# Reading a minibinder interface on a Pre-C2HC domain-containing protein

A histidine in a loop is the landmark of this site, with a pair of valines right after it and phenylalanines, arginines and lysines spread over the neighboring surface. The target is a Pre-C2HC domain-containing protein from Entelegynae, and the binder is a 63-residue minibinder with three helices. Nothing here was measured in an experiment: both the structures and the binding effects are computed.

Target sequence: MSNEAAANGSSSEGELDDLDCLNFPGDVDWSSTLVLRCDPKGAPYNMSDVVNALFHVVRRNEVFNLGPTFLNHAYTLSFKTTFAMENFVKFTRNPRFKGIKVKGQTCSLVRVPSKCVTVKVRNIPLEVDSVHIVSILKQYGTVVKTELIKSNFRGWFHVYTNERKFDLFLKSNVQVSDLPYGIEVKGLYGGVSVEERNPKCLECFYSGHKGDVCEYPGCILYKSK

Starting binder: RSMSELKDAGFGSALLYHFYGEEYNADIVYDEFSDDIAGASDDDKAELYQAIQESVAFVKANS

Computed backbone of the complex, before any changes:
Amino acid sequence: MSNEAAANGSSSEGELDDLDCLNFPGDVDWSSTLVLRCDPKGAPYNMSDVVNALFHVVRRNEVFNLGPTFLNHAYTLSFKTTFAMENFVKFTRNPRFKGIKVKGQTCSLVRVPSKCVTVKVRNIPLEVDSVHIVSILKQYGTVVKTELIKSNFRGWFHVYTNERKFDLFLKSNVQVSDLPYGIEVKGLYGGVSVEERNPKCLECFYSGHKGDVCEYPGCILYKSK
Amino acid sequence: RSMSELKDAGFGSALLYHFYGEEYNADIVYDEFSDDIAGASDDDKAELYQAIQESVAFVKANS
Repeated sequence: MSNEAAANGSSSEGELDDLDCLNFPGDVDWSSTLVLRCDPKGAPYNMSDVVNALFHVVRRNEVFNLGPTFLNHAYTLSFKTTFAMENFVKFTRNPRFKGIKVKGQTCSLVRVPSKCVTVKVRNIPLEVDSVHIVSILKQYGTVVKTELIKSNFRGWFHVYTNERKFDLFLKSNVQVSDLPYGIEVKGLYGGVSVEERNPKCLECFYSGHKGDVCEYPGCILYKSK
Repeated sequence: RSMSELKDAGFGSALLYHFYGEEYNADIVYDEFSDDIAGASDDDKAELYQAIQESVAFVKANS
């Protein structure tokens, strides 16, 4: 892993290389969690170094957890609410803010990526309870929303189809390409399709997505939630 | 922590107060550093206080 990526306020691609060994399971809510990544050249960074660096530049009453990772140059910083986390991120983007330095080394804040996808299941009659479909989808991630789909034919807009929509947070080891083409429920076969995100959302950590900026303005994956 | 690091933290603290719209002045910001400068010389304490005064003035004028 490269030691230099964080030192120059680098693209998320360099930070992804050494942070890739950190595991963030998809069935945990990471929406209020940041990774504080310091320059590996200054490692190890102990807790007191990190606490001292943050003491005056974060609203400590909004912090829920500050903890080490398996990397001796990275810590998790989580907030009591997503709102508090987003305010802190916005504050750190002020061009007058000189940044977070631990033991004199520049550190960066990295979002824990969300692998949220929308899965449509078709051809399973609505008489089959969605819970049976959710049970199958659980092997790929956490289902956070289920929605029944209505007809788009004039005069029938109130009528449900055999389509269902599921919002799914993928497990850390699951890619969109791993999701099934079809499923079997109670002896019935249903088709599965996955709504792909806009290509500009390819700035996320965990996929083969391409992007100029990860964790910063323009991340479409965060917006589609 | 070095004096340079403390001055940077003082600027960051002033900016934090300003960002959240809280009332602040140099005394308010400086008071948060009491543990950081415990045992420091009077000259170092005065140096930090002056840097914080300058930081607060700058943040208010330019934010």

Each round makes a mutation in the binder and compares the result with the baseline, meaning the best design up to that point.

## The N-terminus and the middle of helix 1

Round 1 is R1Q, and predicted binding to the target stays about where it was. In the starting design, R1 sits in the binder's N-terminal loop, rests against target N52 and hydrogen bonds to its backbone. The shorter glutamine only grazes N52, while elsewhere binder F58 settles against target R96. Either the lost hydrogen bond is worth little, as is common at a flexible chain end, or the new contact offsets it. The baseline keeps R1.

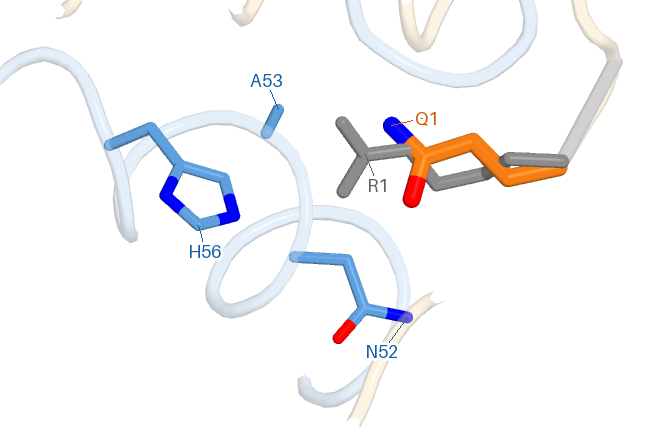
R1Q with target N52, A53 and H56, showing the old side chain in gray, the new one in orange and the target residues in blue. Each close-up shows one of several predicted models, with close polar atoms joined by dashes; only those that persist from model to model count as bonds in the text.

The G12N variant of round 2 should bind the target far more tightly than the baseline. Glycine at this helix 1 position makes only glancing contact with target H56, V57, F91 and F97. Asparagine fits against target V57, F97 and K98 and hydrogen bonds to the backbone of K98 and G99. The likely reason for the gain is that a small amide fills the space glycine leaves empty while pairing with the main chain of a target loop.

Binder F58 also gains contact with target R96. Meanwhile, binder R1 loses its packing against target N52, binder D8 its salt bridge to target K98, and binder N62 its backbone hydrogen bond to target R96. Those losses appear affordable, and G12N goes into the baseline.

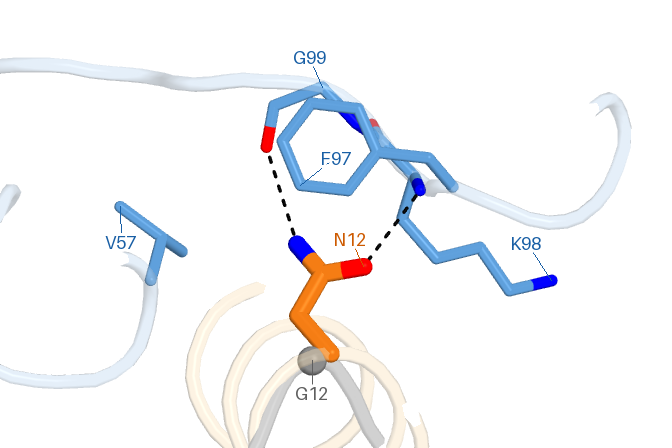
G12N with target V57, F97, K98 and G99.

Consider N12E in round 3. Relative to the new baseline, predicted affinity is sharply lowered. The contacts alone don't explain this: glutamate still lies against target V57, F97 and K98 and still hydrogen bonds to the backbone of K98 and G99. Binder D8 even recovers its salt bridge to target K98.

My inference is that a longer, charged side chain is costly in this space. A carboxylate is harder to strip of water than an amide, and it cannot donate a hydrogen bond as asparagine can. N12 stays.

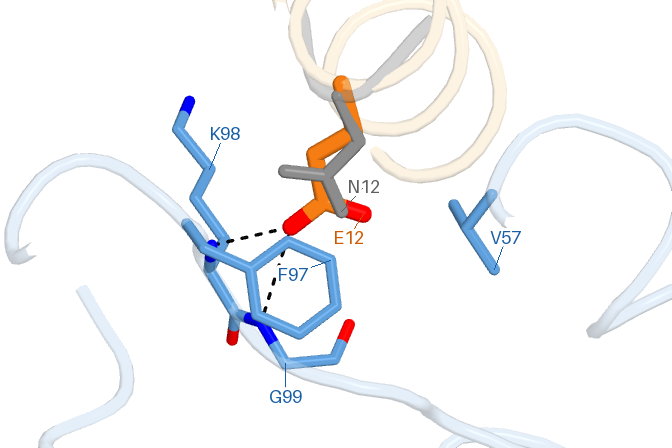
N12E with target V57, F97, K98 and G99.

## The binder's loops and the rim of the site

Following N25T in round 4, computed binding is essentially unaltered. Position 25 lies in a binder loop, and neither asparagine nor threonine makes lasting contact with the target. Swapping small polar residues away from the interface plausibly gives the target nothing to respond to. The baseline keeps N25.

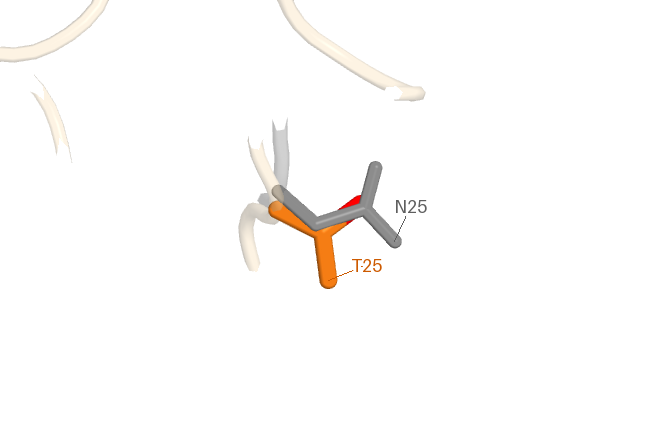
N25T, with no target residue near enough to be drawn.

In round 5, R1M leaves the modelled complex about as stable as before. In the current baseline, R1 only brushes target N52, A53 and H56, and methionine holds no contact at all. Taken with the glutamine result, this suggests that the binder's first side chain contributes little, whether charged, polar or hydrophobic. The mutation is not kept.

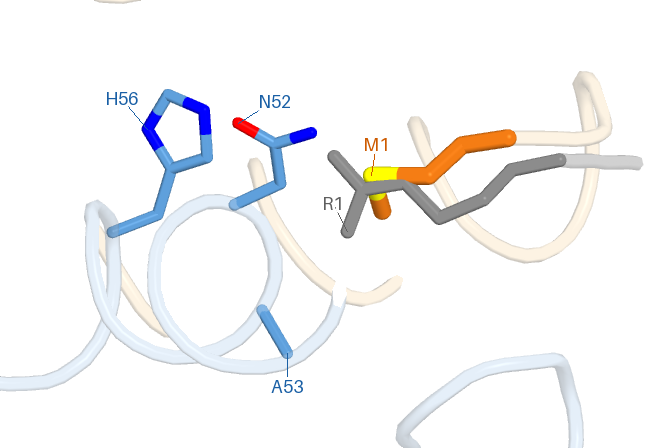
R1M with target N52, A53 and H56.

Now, when it comes to E32F in round 6, predicted binding gets worse. E32, on binder helix 2, lightly touches target F55, H56 and R60, whereas phenylalanine lies against F55. An aromatic pairing looks attractive, but it comes at the price of a negative charge near target R60. That charge may be worth more than the added hydrophobic contact at the rim, so E32 stays.

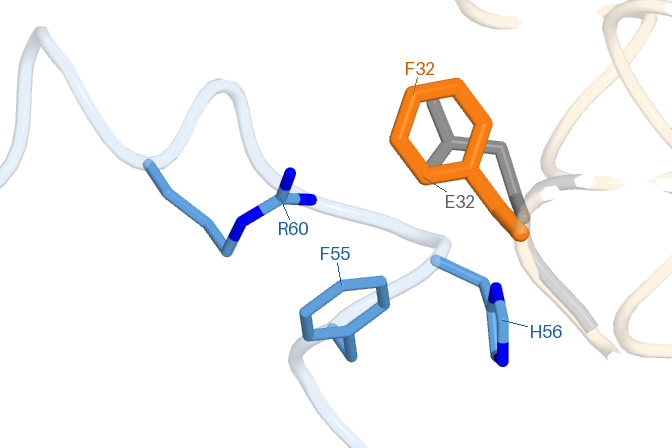
E32F with target F55, H56 and R60.

## Helices 1 and 2 along the target surface

The L15V variant of round 7 should bind much less tightly than the baseline. From helix 1, L15 nestles among target F91, N94, R96 and F97, but valine reaches only F91. Binder F19 also loses target N87, and binder F58 loses target R96.

Some polar contacts appear: binder E5 with the backbone of target G104, binder D8 with target K98, and the backbone of binder N62 with target R96. They evidently do not compensate. Valine is shorter and branches next to the backbone, so it probably underfills the pocket and suits the helix less well. L15 is retained.

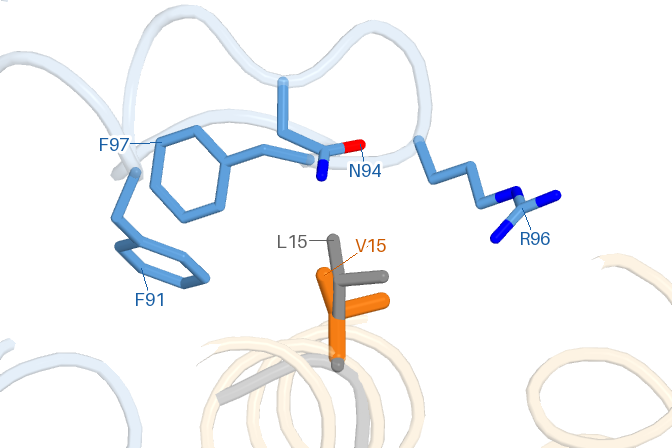
L15V with target F91, N94, R96 and F97.

Take F33N in round 8. Relative to the baseline, computed affinity is lowered. F33, on helix 2, presses its ring against target H56, while asparagine has no stable contact with the target. Binder S13 now meets H56, but binder D36 loses its hydrogen bond to that histidine. Binder N12 and Y20 also come away from target V57 and N87, respectively. Changes this widespread suggest that the ring helps seat the whole binder, and the baseline keeps it.

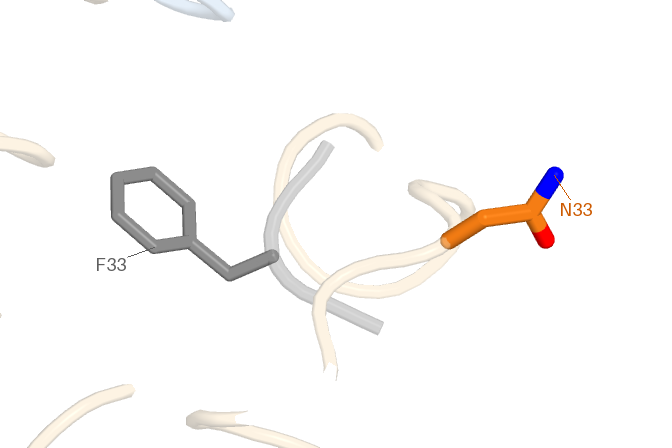
F33N, with the old binder laid onto the new pose and no target residue near enough to be drawn.

After E5M in round 9, predicted binding is much the same. E5, early in helix 1, skims target K101 and G104, and methionine makes closer contact with G104. A loop glycine offers little hydrophobic surface, which may be why the extra contact brings no clear benefit. E5 remains.

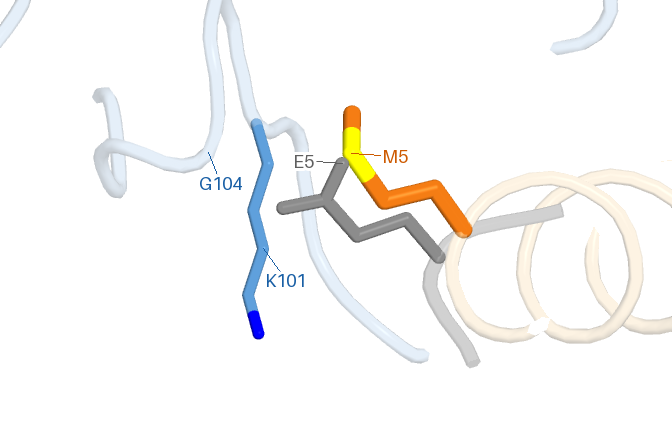
E5M with target K101 and G104.

The outcome of L16M in round 10 is a complex of about the same predicted stability. L16, on helix 1, sits against target V57, V58, R59 and F91. Methionine keeps V57, V58 and F91 but gives up R59, and binder Y20 loses its contact with target N87. A flexible hydrophobic chain seems able to cover the nonpolar part of this patch about as well as leucine. With nothing gained, the baseline keeps L16.

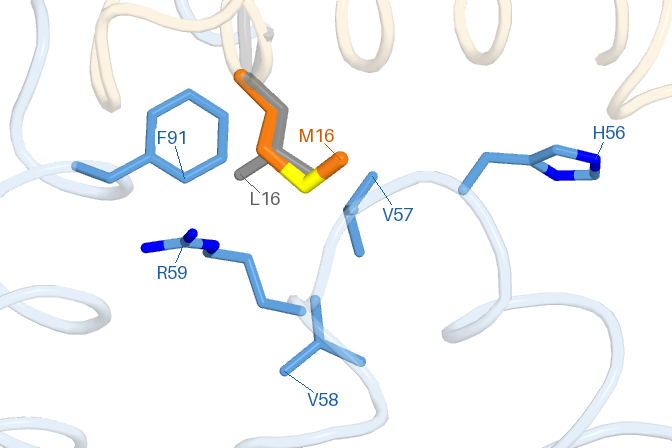
L16M with target H56, V57, V58, R59 and F91.

As for D36G in round 11, modelled binding gets worse. D36, on helix 2, hydrogen bonds to target H56, and glycine has no side chain to do that job. A new hydrogen bond from binder E5 to the backbone of target G104 does not make up the difference. A carboxylate is a natural partner for a histidine NH, so its loss is a likely cause, though glycine may also loosen the helix. D36 stays.

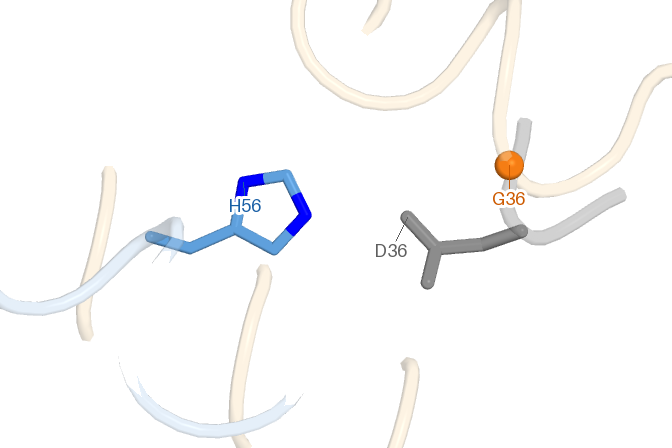
D36G with target H56.

The L16I variant of round 12 is expected to bind far less tightly than the baseline. Isoleucine keeps leucine's contacts with target V57 and F91 but loses V58 and R59, and binder N12 no longer rests against target V57.

Leucine and isoleucine have the same atoms, so shape is the likely issue. Leucine and the tolerated methionine are both unbranched at the beta carbon, and both reach target V58. Isoleucine carries its bulk nearer the backbone, where it may disturb the fit of N12 one helical turn away. The mutation is dropped.

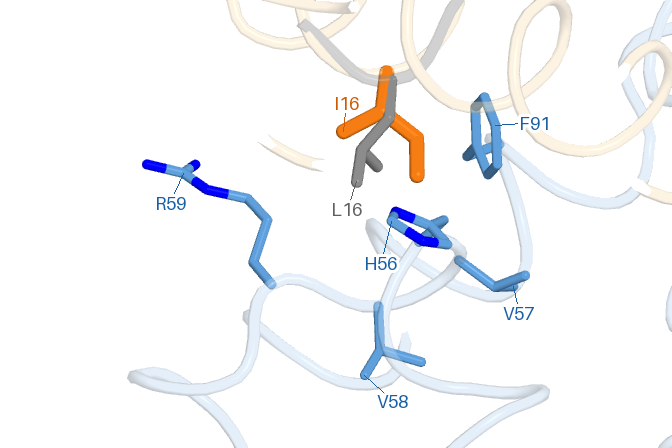
L16I with target H56, V57, V58, R59 and F91.

Consider L15R in round 13. Predicted affinity falls far below that of the baseline. Arginine touches target F91 and N94 and adds a hydrogen bond to the F91 backbone, but it lacks leucine's contacts with R96 and F97. Elsewhere, binder E5 comes up against target K101.

A positive charge probably sits poorly in a partly hydrophobic pocket beside target R96. Both valine and arginine lose R96 and F97, which suggests that filling that side of the pocket matters. L15 stays.

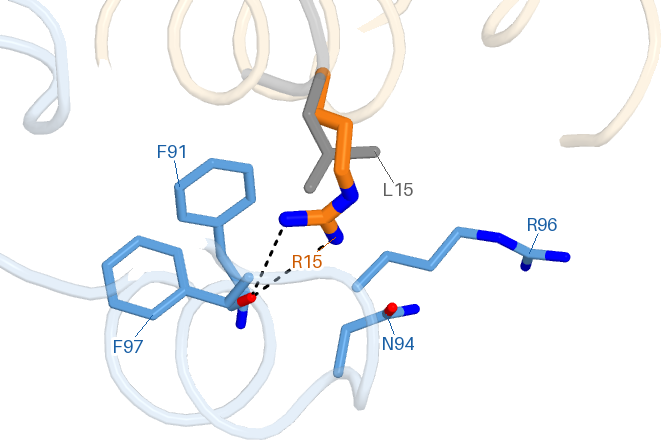
L15R with target F91, N94, R96 and F97.

## Helix 3 and target R96

Following F58R in round 14, computed binding is about unchanged. F58, on binder helix 3, leans against target R96. Arginine gives up that contact and puts its positive charge close to target K98. One might expect a penalty, and the contacts don't explain its absence. Perhaps the ring contributes little and water screens the repulsion. The mutation is not carried forward.

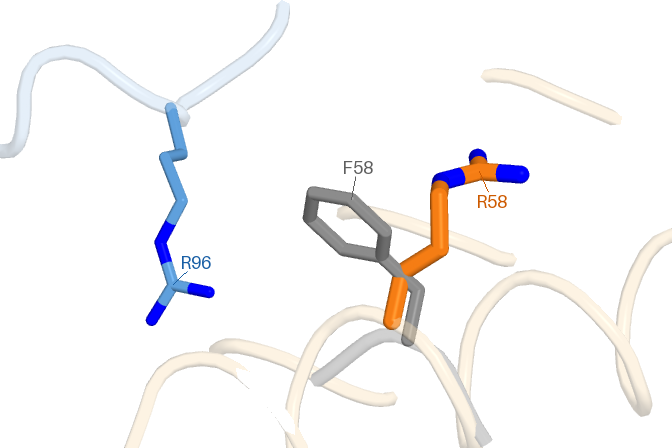
F58R with target R96.

In round 15, F58D is predicted to stabilize the complex. Where phenylalanine simply rests against target R96, aspartate forms a salt bridge with it. This target loop carries both R96 and K98, so an acid is a good chemical match. Since the aromatic and basic residues fare alike and the acidic one does better, charge pairing is the likeliest explanation. F58D joins the baseline.

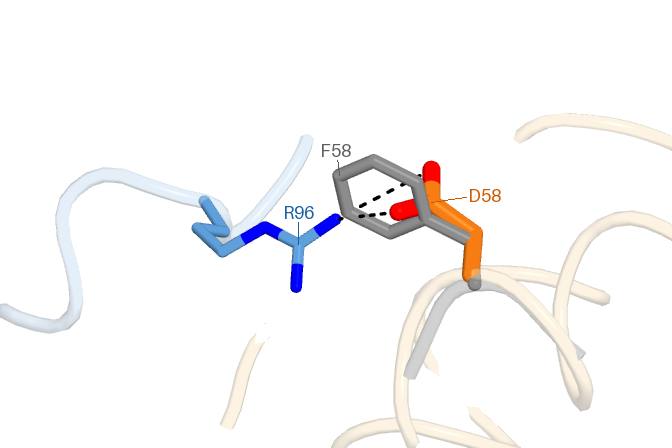
F58D with target R96.

## The interface as a whole

The best design of the series carries G12N and F58D. It is predicted to bind far better than the starting binder, and its interface is modelled with confidence.

Final binder: RSMSELKDAGFNSALLYHFYGEEYNADIVYDEFSDDIAGASDDDKAELYQAIQESVADVKANS

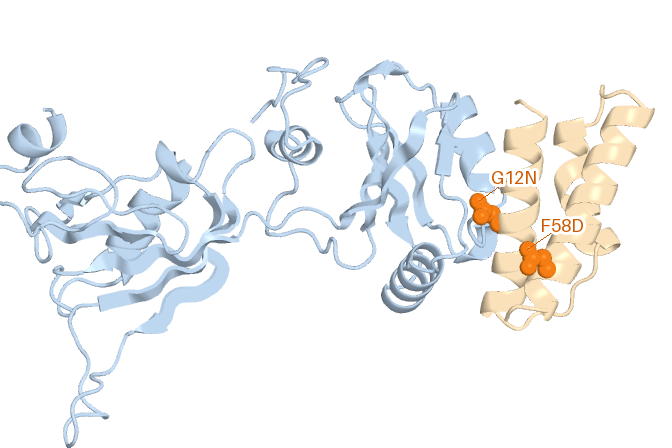
The final complex, with the target in pale blue, the binder in pale orange and the side chains changed by G12N and F58D as orange spheres.

The predictions favor a binder anchored by positions 12, 15 and 16 of helix 1. Position 12 does best with asparagine, a small neutral amide that meets the backbone of target K98 and G99. Position 15 favors leucine among target F91, N94, R96 and F97, and position 16 takes leucine or methionine against target V57, V58 and F91. Binder F11, F19 and Y20 extend this face, although no mutation tests them.

Around that core, the models favor an aromatic ring at binder position 33 and a hydrogen-bonding aspartate at 36, both engaging target H56. Acids are preferred at binder positions 32 and 58, which form salt bridges with target R60 and R96, respectively, in the final model. Binder positions 1, 5 and 25 are indifferent to the mutations tried.

The predictions argue most strongly against glycine or glutamate at binder position 12, valine or arginine at 15, and isoleucine at 16. They also disfavor removing the ring at 33 or the acid at 36, and trading the acid at 32 for phenylalanine.